Researcher: The target is a DUF2624 domain-containing protein from Bacillaceae: MKIFENIINHKINNITSTELLKYSKQFKIKITNEEAVKLANHLNGRKVNIFKPNERAQLIREVAKLTSPATAKELNDLFNLFAEQ

The starting antibody Fv, numbered sequentially along each chain, is: VH: EVQLVQSGAEVKKPGSSVKVSCKASGYSFKLSYIHWVRQAPGQGLEWIGEIDFDKGETKYNQKFKDRATLTVDKSTSTAYMELSSLRSEDTAVYYCARSLGKFLPKFLDVWGQGTLVTVSS VL: DIQMTQSPSSVSASVGDRVTITCKASQSINDNRAWYQQKPGKSPKLLIYKVDNLQSGVPSRFSDSGSGTDFTLTISSLQPEDFATYFCQQSNSDSLTFGGGTKVEIK

A model of the two together, with the target as the first chain:
């Protein structure tokens, strides 16, 4: 596993709502304050490895339920970008 | 798979300029900076600056701001460092290195092989 | 800029010894630090990063410990392939700064 993969997984599994809103603006992903709080709470303390396709796909399905299918697609595109590094 | 390959060694006279290339392959550039770091013989590492590989935006160590120019050519996936007004104390190995610093801390996870620049009369 | 003071500048040790390398930042860098290993004639290699985790593929004998200003890289049982120069690095500011390096020599 590459160093950047460990760092990205760590950030995702420990991400705060403030960080989520910051990165959503940076990557132009639409998310409300309420959605960011729900997502951060859902992700906190998880051990998801987004570089494993099955775990990534499951997380994206969960995001779609917590926010919207459109937001989940945008996040999936970003995760695919990370996987290309 | 992910690689940074640098141009070959250079011998330069004082007062001239050098331009070192760093060709990147095996990854997407949207999340990365290319950093330039030099190491004089027997000495430590000195950060010169960084360039956003995708947008071309730069930051420089103030020591080098007036003499260093960092650029990228996205069509060839190549970053460049030009150092002008060379002096003997600029003799060093020049490295390019990648960080995914748009999302992560600026740790240099992939390095080029280094380019020796020798400045002598 | 944040100054990084690294000590010792060199150390001679035997295979199997515990080696410690200390880095001090002029101000808190929180958890924004890394260590690099450089073997003679080679580029530096990212060895370990701030969360006290070893990089994938790095032997477990390498560890980082410390606070926001004082950190230590420990090699718990020195091996012949650990002969190298080690650098700490901070990325908490707009510029990157490195410690002066520690050359680890095997007796």
């Amino acid at each position: 596993m590459k160093i950047f993969e460990n760092i990205i997984n760590h950030k995702i599994n420990n991400i705060t709502s403030t960080e989520l809103l910051k990165y959503s603006k940076q990557f132009k992903i639409k998310i409300t304050n309420e959605e960011a709080v729900k997502l951060a709470n859902h992700l906190n303390g998880r051990k998801v490895n987004i570089f494993k396709p099955n775990e990534r796909a499951q997380l994206i399905r969960e995001v779609a339920k917590l926010t919207s299918p459109a937001t989940a697609k945008e996040l999936n595109d970003l995760f695919n970008l990370f996987a290309e590094q | 798979e992910v690689q940074l390959v640098q141009s070959g060694a250079e011998v330069k006279k004082p007062g001239s300029s050098v331009k070192v290339s760093c060709k990147a392959s095996g990854y997407s550039f949207k999340l990365s900076y290319i950093h330039w770091v030099r190491q004089a013989p027997g000495q430590g590492l000195e950060w010169i600056g960084e360039i956003d590989f995708d947008k071309g935006e730069t930051k420089y160590n103030q020591k080098f701001k007036d003499r260093a120019t960092l650029t990228v050519d996205k069509s060839t996936s190549t970053a460049y460092m030009e150092l002008s007004s060379l002096r003997s104390e600029d003799t060093a190995v020049y490295y390019c290195a990648r960080s995914l610093g748009k999302f992560l801390p600026k740790f240099l996870d992939v390095w080029g092989q280094g380019t020796l620049v020798t400045v002598s009369s | 800029d944040i100054q990084m003071t690294q000590s010792p500048s060199s150390v001679s040790a035997s295979v199997g010894d515990r080696v410690t390398i200390t880095c001090k930042a002029s101000q808190s860098i929180n958890d924004n630090r890394a260590w690099y290993q450089q073997k003679p004639g080679k580029s530096p290699k990212l060895l370990i990063y701030k969360v006290d985790n070893l990089q994938s593929g790095v032997p477990s004998r390498f560890s980082d410990s410390g606070s926001g200003t004082d950190f230590t890289l420990t090699i718990s049982s020195l091996q012949p392939e650990d002969f190298a120069t080690y650098f700490c690095q901070q990325s908490n500011s707009d510029s990157l700064t490195f410690g002066g390096g520690t050359k680890v020599e095997i007796k």

Modeller: Every structure and binding outcome here is predicted rather than measured.

Researcher: The first step is the heavy-chain mutation H:p.Phe103Tyr. The phenylalanine, in CDR-H3, lies against target Ile8, Lys11, Tyr23, Phe27 and Phe82. Tell me if this compromises predicted binding.

Modeller: Yes, predicted binding is badly compromised. No reliable pose emerges, but the added hydroxyl may suit this largely hydrophobic pocket poorly.

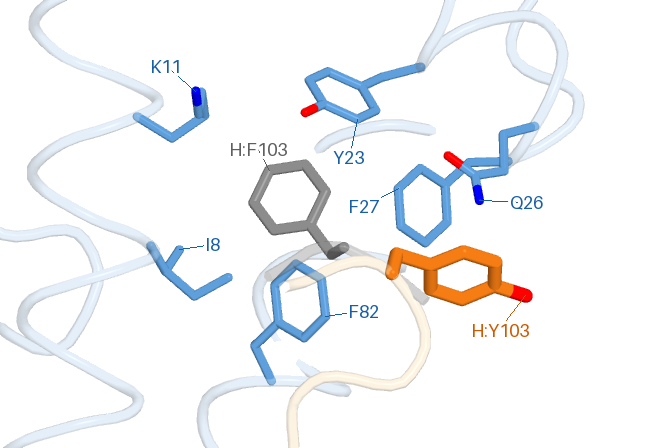
H:p.Phe103Tyr, with the old side chain gray, the new one orange, and target Ile8, Tyr23, Phe27 and Phe82 blue. Dashes in these pictures mark polar contacts in a single prediction; a bond that most other predictions lack is treated as absent in the text.

Researcher: H:Lys102 in CDR-H3 makes a backbone hydrogen bond to target Gln26. Does H:p.Lys102Gln sacrifice modelled strength?

Modeller: Yes, modelled strength falls. The pose becomes uncertain, and a backbone bond doesn't explain why the side chain matters.

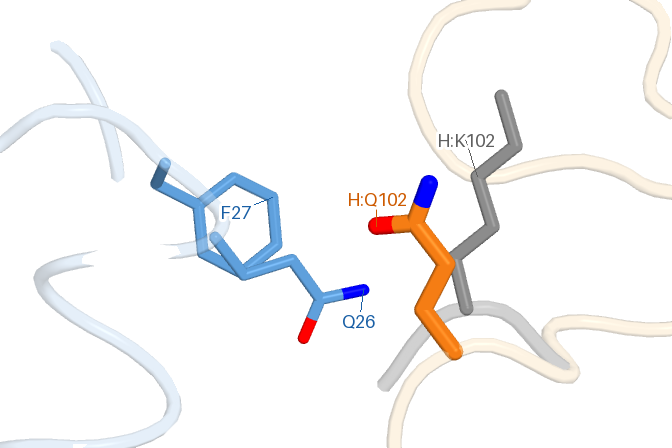
H:p.Lys102Gln beside target Gln26 and Phe27.

Researcher: H:Tyr27 in CDR-H1 rests on target Gln85, while light-chain L:Asn32 in CDR-L1 has no lasting contact. Do H:p.Tyr27His and L:p.Asn32Tyr make the modelled binder stick better?

Modeller: Yes, predicted binding improves, and this becomes the template for further mutations. The histidine hydrogen-bonds to target Lys2 and the Gln85 backbone, and the new tyrosine to target Lys11. Either mutation could be responsible.

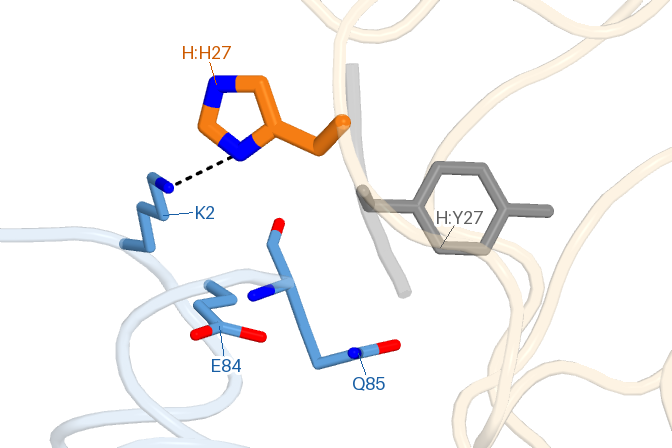
H:p.Tyr27His with target Lys2, Glu84 and Gln85.

Researcher: H:Leu31 in CDR-H1 touches target Leu81, Phe82 and Gln85, and H:Phe103 still occupies its pocket. Tell me if H:p.Leu31Phe with H:p.Phe103Tyr compromises computed binding.

Modeller: Yes, computed binding drops far below the template's, with no dependable pose. Enlarging two interface residues may crowd the site.

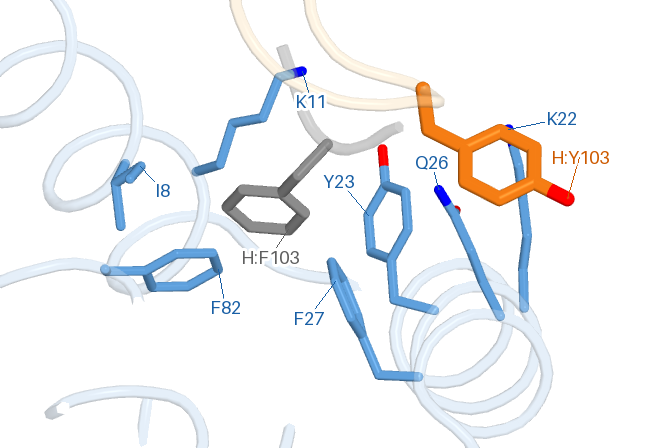
H:p.Phe103Tyr laid onto the earlier pose, near target Ile8, Tyr23 and Phe27.

Researcher: H:Leu104 in CDR-H3 meets target Phe4, Ile7 and Ile8. Does H:p.Leu104Phe sacrifice predicted strength?

Modeller: No, predicted strength is roughly preserved, and the template stays. The ring meets target Ile8 and Phe82, apparently trading one hydrophobic patch for another, while L:Tyr32 loses its hydrogen bond.

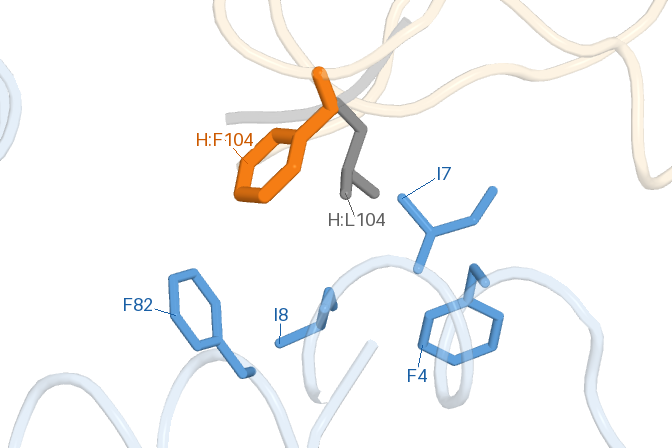
H:p.Leu104Phe among target Phe4, Ile7, Ile8 and Phe82.

Researcher: In CDR-H1, H:Ser28 hydrogen-bonds to target Glu84 and Gln85, and H:Phe29 grazes the latter. Are H:p.Ser28Gly and H:p.Phe29Tyr expected to tighten binding?

Modeller: No, expected binding is worse and the pose unclear. Glycine removes a bonding hydroxyl and may loosen the loop, though the tyrosine could also contribute.

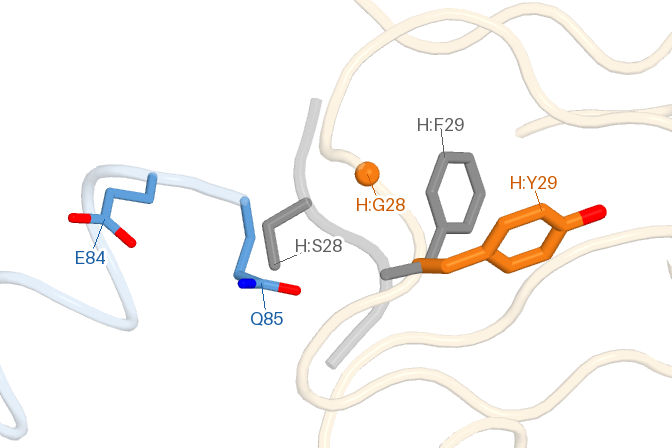
H:p.Ser28Gly and H:p.Phe29Tyr laid onto the earlier pose, with target Glu84 and Gln85.

Researcher: In this template, H:Phe103 contacts target Ile8, Lys11, Tyr23 and Phe27. Tell me if H:p.Phe103Tyr alone compromises modelled binding.

Modeller: Yes, modelled binding weakens. The tyrosine touches only target Gln26, and H:His27 loses both hydrogen bonds. The more polar ring seems to leave the pocket with little compensation.

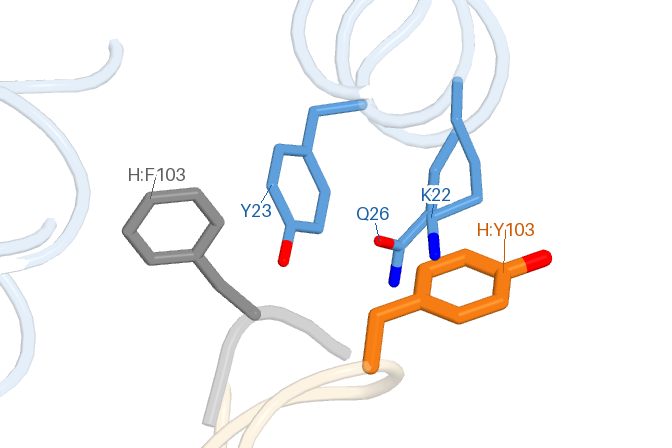
H:p.Phe103Tyr near target Lys22, Tyr23 and Gln26, with the old binder laid onto the new pose.

Researcher: H:Leu31 sits against target Leu81, Phe82 and Gln85. Does H:p.Leu31Trp sacrifice computed strength?

Modeller: Yes, computed strength falls sharply, and the binder has no settled placement. The indole is probably too bulky here.

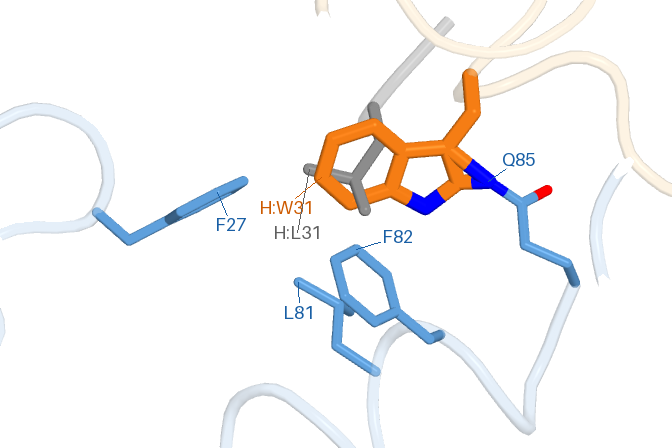
H:p.Leu31Trp with target Phe27, Leu81, Phe82 and Gln85.

Researcher: L:Ser56 in CDR-L2 just brushes target Asn6. Does L:p.Ser56Gly make the modelled binder stick better?

Modeller: No, predicted binding stays roughly where it was, so the template is unchanged. Glycine makes no stable contact, suggesting that the serine contributes little.

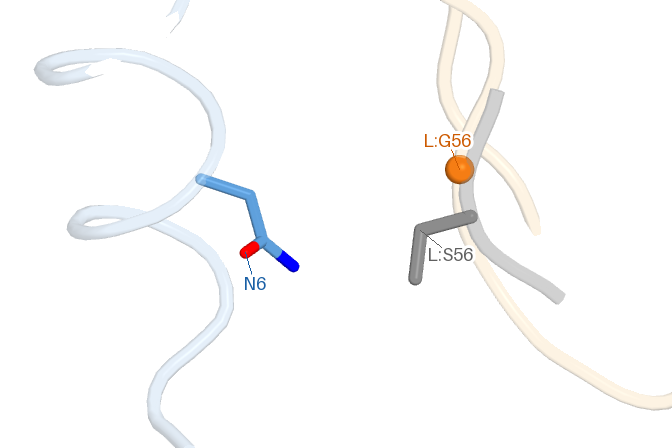
L:p.Ser56Gly near target Asn6.

Researcher: H:Lys55 in CDR-H2 has no regular partner, H:Phe103 fills its pocket, and H:Leu104 meets target Phe4, Ile7 and Ile8. Tell me if combining H:p.Lys55Asp, H:p.Phe103Tyr and H:p.Leu104Phe compromises predicted binding.

Modeller: It doesn't; predicted binding strengthens, and all three enter the template. H:Tyr103 lies against target Glu19, Lys22 and Tyr23, with a backbone hydrogen bond to Lys11. H:Phe104 covers target Ile7, Ile8 and Lys11, H:Asp55 skims target Gln26, and H:His27 loses its hydrogen bonds. Neither CDR-H3 mutation helps alone, so the changes may cooperate, giving tyrosine more polar surroundings while phenylalanine covers the hydrophobic surface.

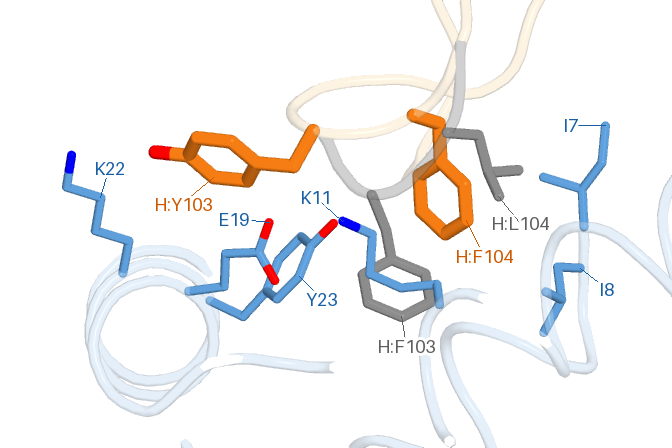
H:p.Phe103Tyr and H:p.Leu104Phe near target Ile7, Lys11, Glu19 and Tyr23, with the old binder laid onto the new pose.

Researcher: H:Ser28 pairs backbones with target Glu84, H:Phe104 covers target Ile7, Ile8 and Lys11, and H:Pro105 grazes that Ile7. Do H:p.Ser28Thr, H:p.Phe104Ile and H:p.Pro105Gly sacrifice modelled strength?

Modeller: Yes, much of the modelled strength goes, leaving no trustworthy pose. Losing the aromatic ring and proline's rigidity may unsettle CDR-H3, but this step isolates no cause.

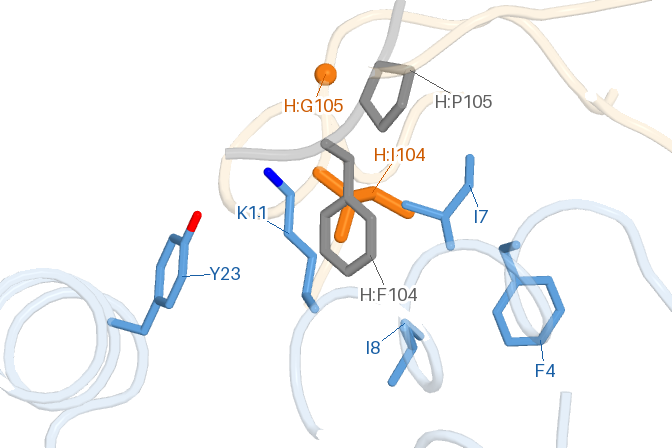
H:p.Phe104Ile and H:p.Pro105Gly with target Ile7, Ile8 and Lys11.

Researcher: H:His27 touches target Gln85, H:Leu31 touches target Phe27, Phe82 and Gln85, and L:Leu96 in CDR-L3 lacks a steady contact. Are H:p.His27Tyr, H:p.Leu31Phe and L:p.Leu96Trp expected to improve the grip?

Modeller: No, expected binding is far worse and the pose unresolved. All three add bulk, so crowding is plausible.

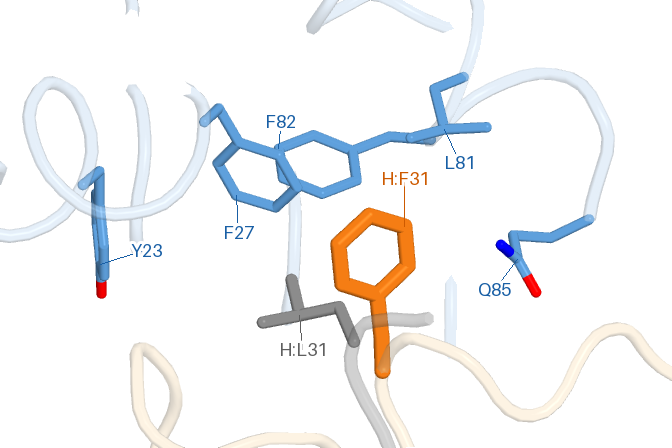
H:p.Leu31Phe with target Phe27, Phe82 and Gln85.

Researcher: Starting from those same leucine contacts, tell me if H:p.Leu31Phe alone compromises computed binding.

Modeller: Yes, computed binding suffers severely. The ring keeps those neighbours and adds target Leu81, but H:Ser32 and H:Leu100 lose target Gln85, and H:Tyr103 loses target Glu19. The larger side chain seems to displace other contacts.

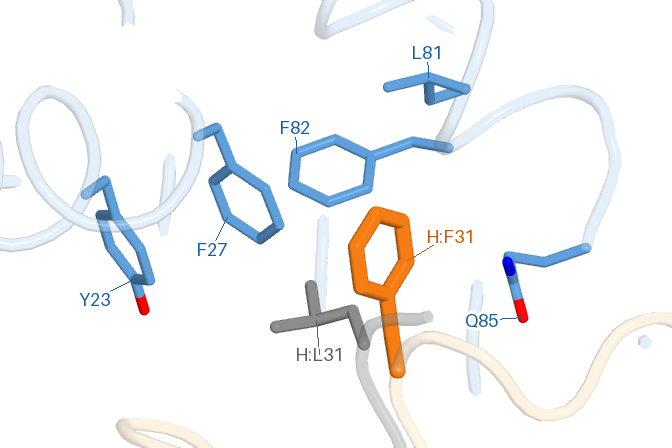
H:p.Leu31Phe among target Tyr23, Phe27, Leu81, Phe82 and Gln85.

Researcher: H:Asp55 only skims target Gln26. Does H:p.Asp55Pro sacrifice predicted strength?

Modeller: Yes, predicted strength drops steeply. Proline makes no lasting contact, and H:Lys102 and H:Tyr103 lose their backbone bonds to target Tyr23 and Lys11. Its constrained backbone may reshape CDR-H2 and indirectly shift CDR-H3.

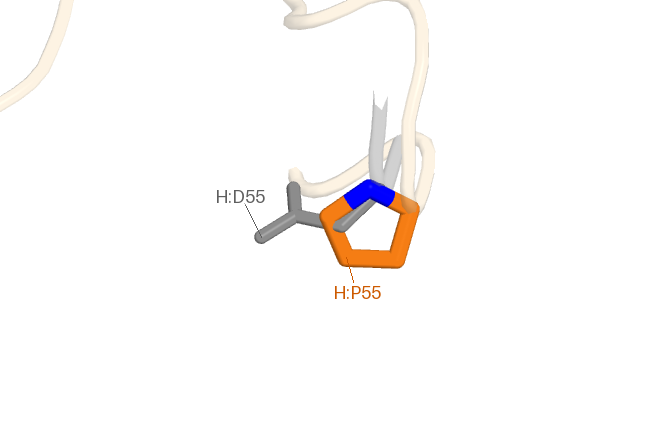
H:p.Asp55Pro, with the old binder laid onto the new pose and no target residue close enough to draw.

Researcher: H:Phe104 rests on target Ile7, Ile8 and Lys11. Does the reversion H:p.Phe104Leu make the modelled binder stick better?

Modeller: No, modelled binding is much worse. Leucine keeps only target Ile8, and H:Ser32 and H:Lys102 lose hydrogen bonds. The ring, neutral earlier, appears important in a template carrying H:Tyr103 and H:Asp55.

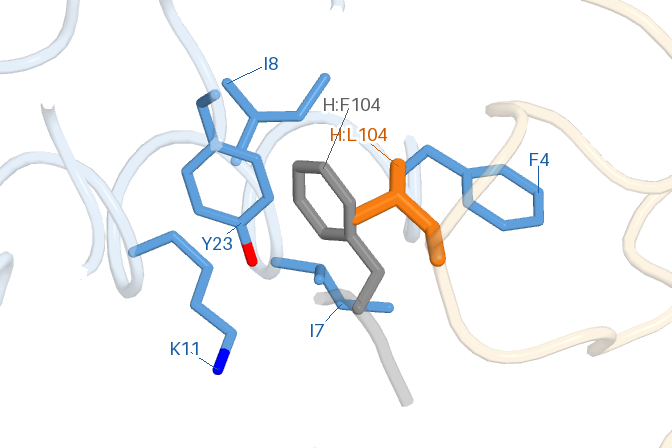
H:p.Phe104Leu with target Ile7, Ile8 and Lys11.

Researcher: H:Tyr103 engages target Lys11, Glu19, Lys22 and Tyr23. Tell me if H:p.Tyr103Trp compromises predicted binding.

Modeller: Yes, predicted binding declines. Tryptophan settles against target Tyr23, Phe27, Leu78 and Phe82, which apparently fails to replace tyrosine's contacts with the charged residues.

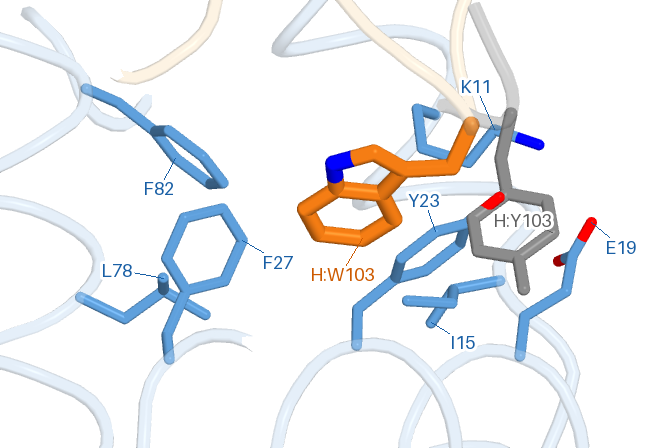
H:p.Tyr103Trp with target Glu19, Tyr23, Phe27, Leu78 and Phe82.

Researcher: H:Arg98 in CDR-H3 leans on target Phe4, and H:Tyr103 has those same partners. Do H:p.Arg98Leu and H:p.Tyr103Phe sacrifice computed strength?

Modeller: Yes, the computed loss is large. Leucine retains target Phe4, while phenylalanine shifts to target Tyr23, Gln26 and Phe27. The missing charge, the missing hydroxyl or both could matter.

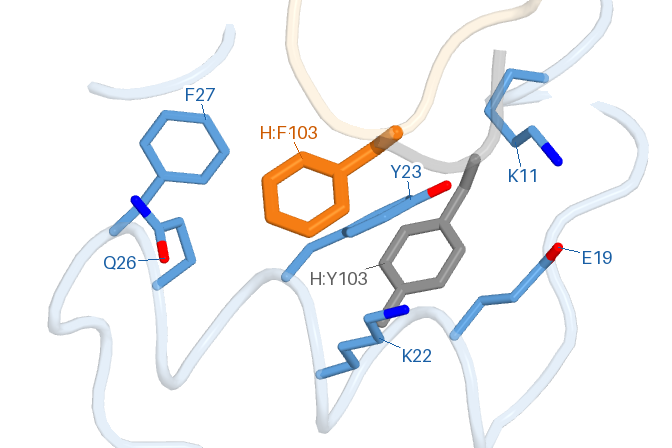
H:p.Tyr103Phe with target Glu19, Lys22, Tyr23, Gln26 and Phe27.

Researcher: H:Tyr33 in CDR-H1 has no consistent target contact. Is H:p.Tyr33Phe expected to make the binder stick better?

Modeller: Yes, predicted binding improves, and this becomes the template. The phenylalanine has no consistent contact either, although H:Asp54 now reaches target Phe27. The effect may be indirect; the contacts don't settle it.

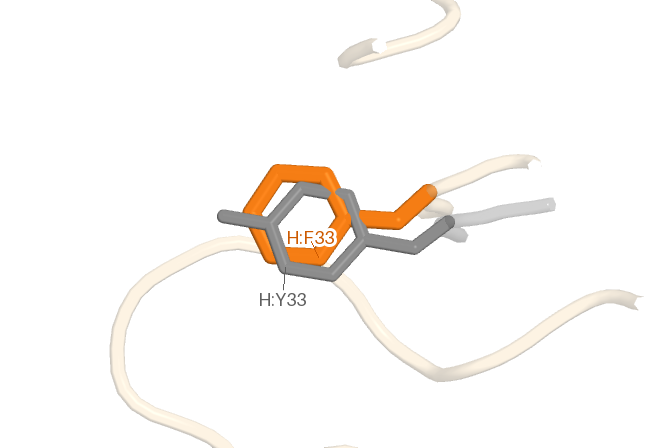
H:p.Tyr33Phe, with no target residue close enough to draw.

Researcher: Which design is best overall?

Modeller: The one carrying H:p.Tyr27His, H:p.Tyr33Phe, H:p.Lys55Asp, H:p.Phe103Tyr, H:p.Leu104Phe and L:p.Asn32Tyr. Its predicted binding is far better than the starting design's, with moderate confidence in the interface.

Its sequence is: VH: EVQLVQSGAEVKKPGSSVKVSCKASGHSFKLSFIHWVRQAPGQGLEWIGEIDFDDGETKYNQKFKDRATLTVDKSTSTAYMELSSLRSEDTAVYYCARSLGKYFPKFLDVWGQGTLVTVSS VL: DIQMTQSPSSVSASVGDRVTITCKASQSINDYRAWYQQKPGKSPKLLIYKVDNLQSGVPSRFSDSGSGTDFTLTISSLQPEDFATYFCQQSNSDSLTFGGGTKVEIK

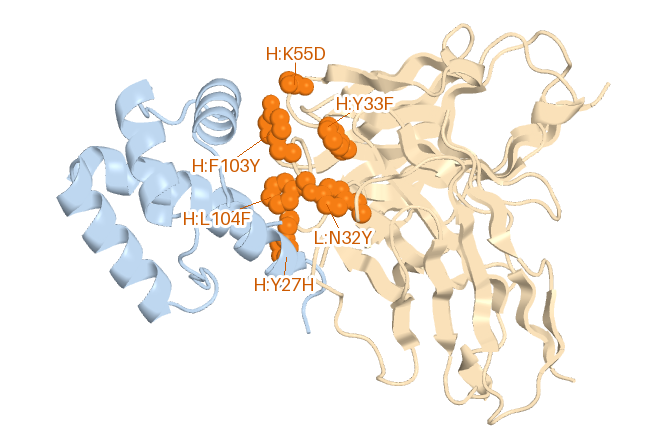
The final complex, with the target pale blue, the binder pale orange and the side chains that differ from the start as orange spheres.

Researcher: What does this target want from a binder?

Modeller: The predictions favor hydrophobic cover for target Ile3, Phe4, Ile7 and Ile8, supplied by H:Leu100, H:Phe104, H:Phe107 and framework L:Leu46 and L:Tyr49. They favor H:Tyr103 against target Glu19, Lys22 and Tyr23, though it helps only when accompanied by H:Phe104 and H:Asp55. Beside target Phe27 and Phe82 they prefer H:Leu31 to a larger aromatic residue, and away from direct contact, H:Phe33 to tyrosine. Polar side chains complete the site: H:Ser32 and H:Arg98 bond to target Gln85, H:Asp52 and H:Asp54 to target Gln26, and L:Asp52 to target His10.

The predictions argue against proline at H:55, glutamine at H:102, tryptophan at H:103, and leucine at H:104 alongside H:Tyr103. Glycines at H:28 and H:105 are also suspect, though each appears only with other mutations.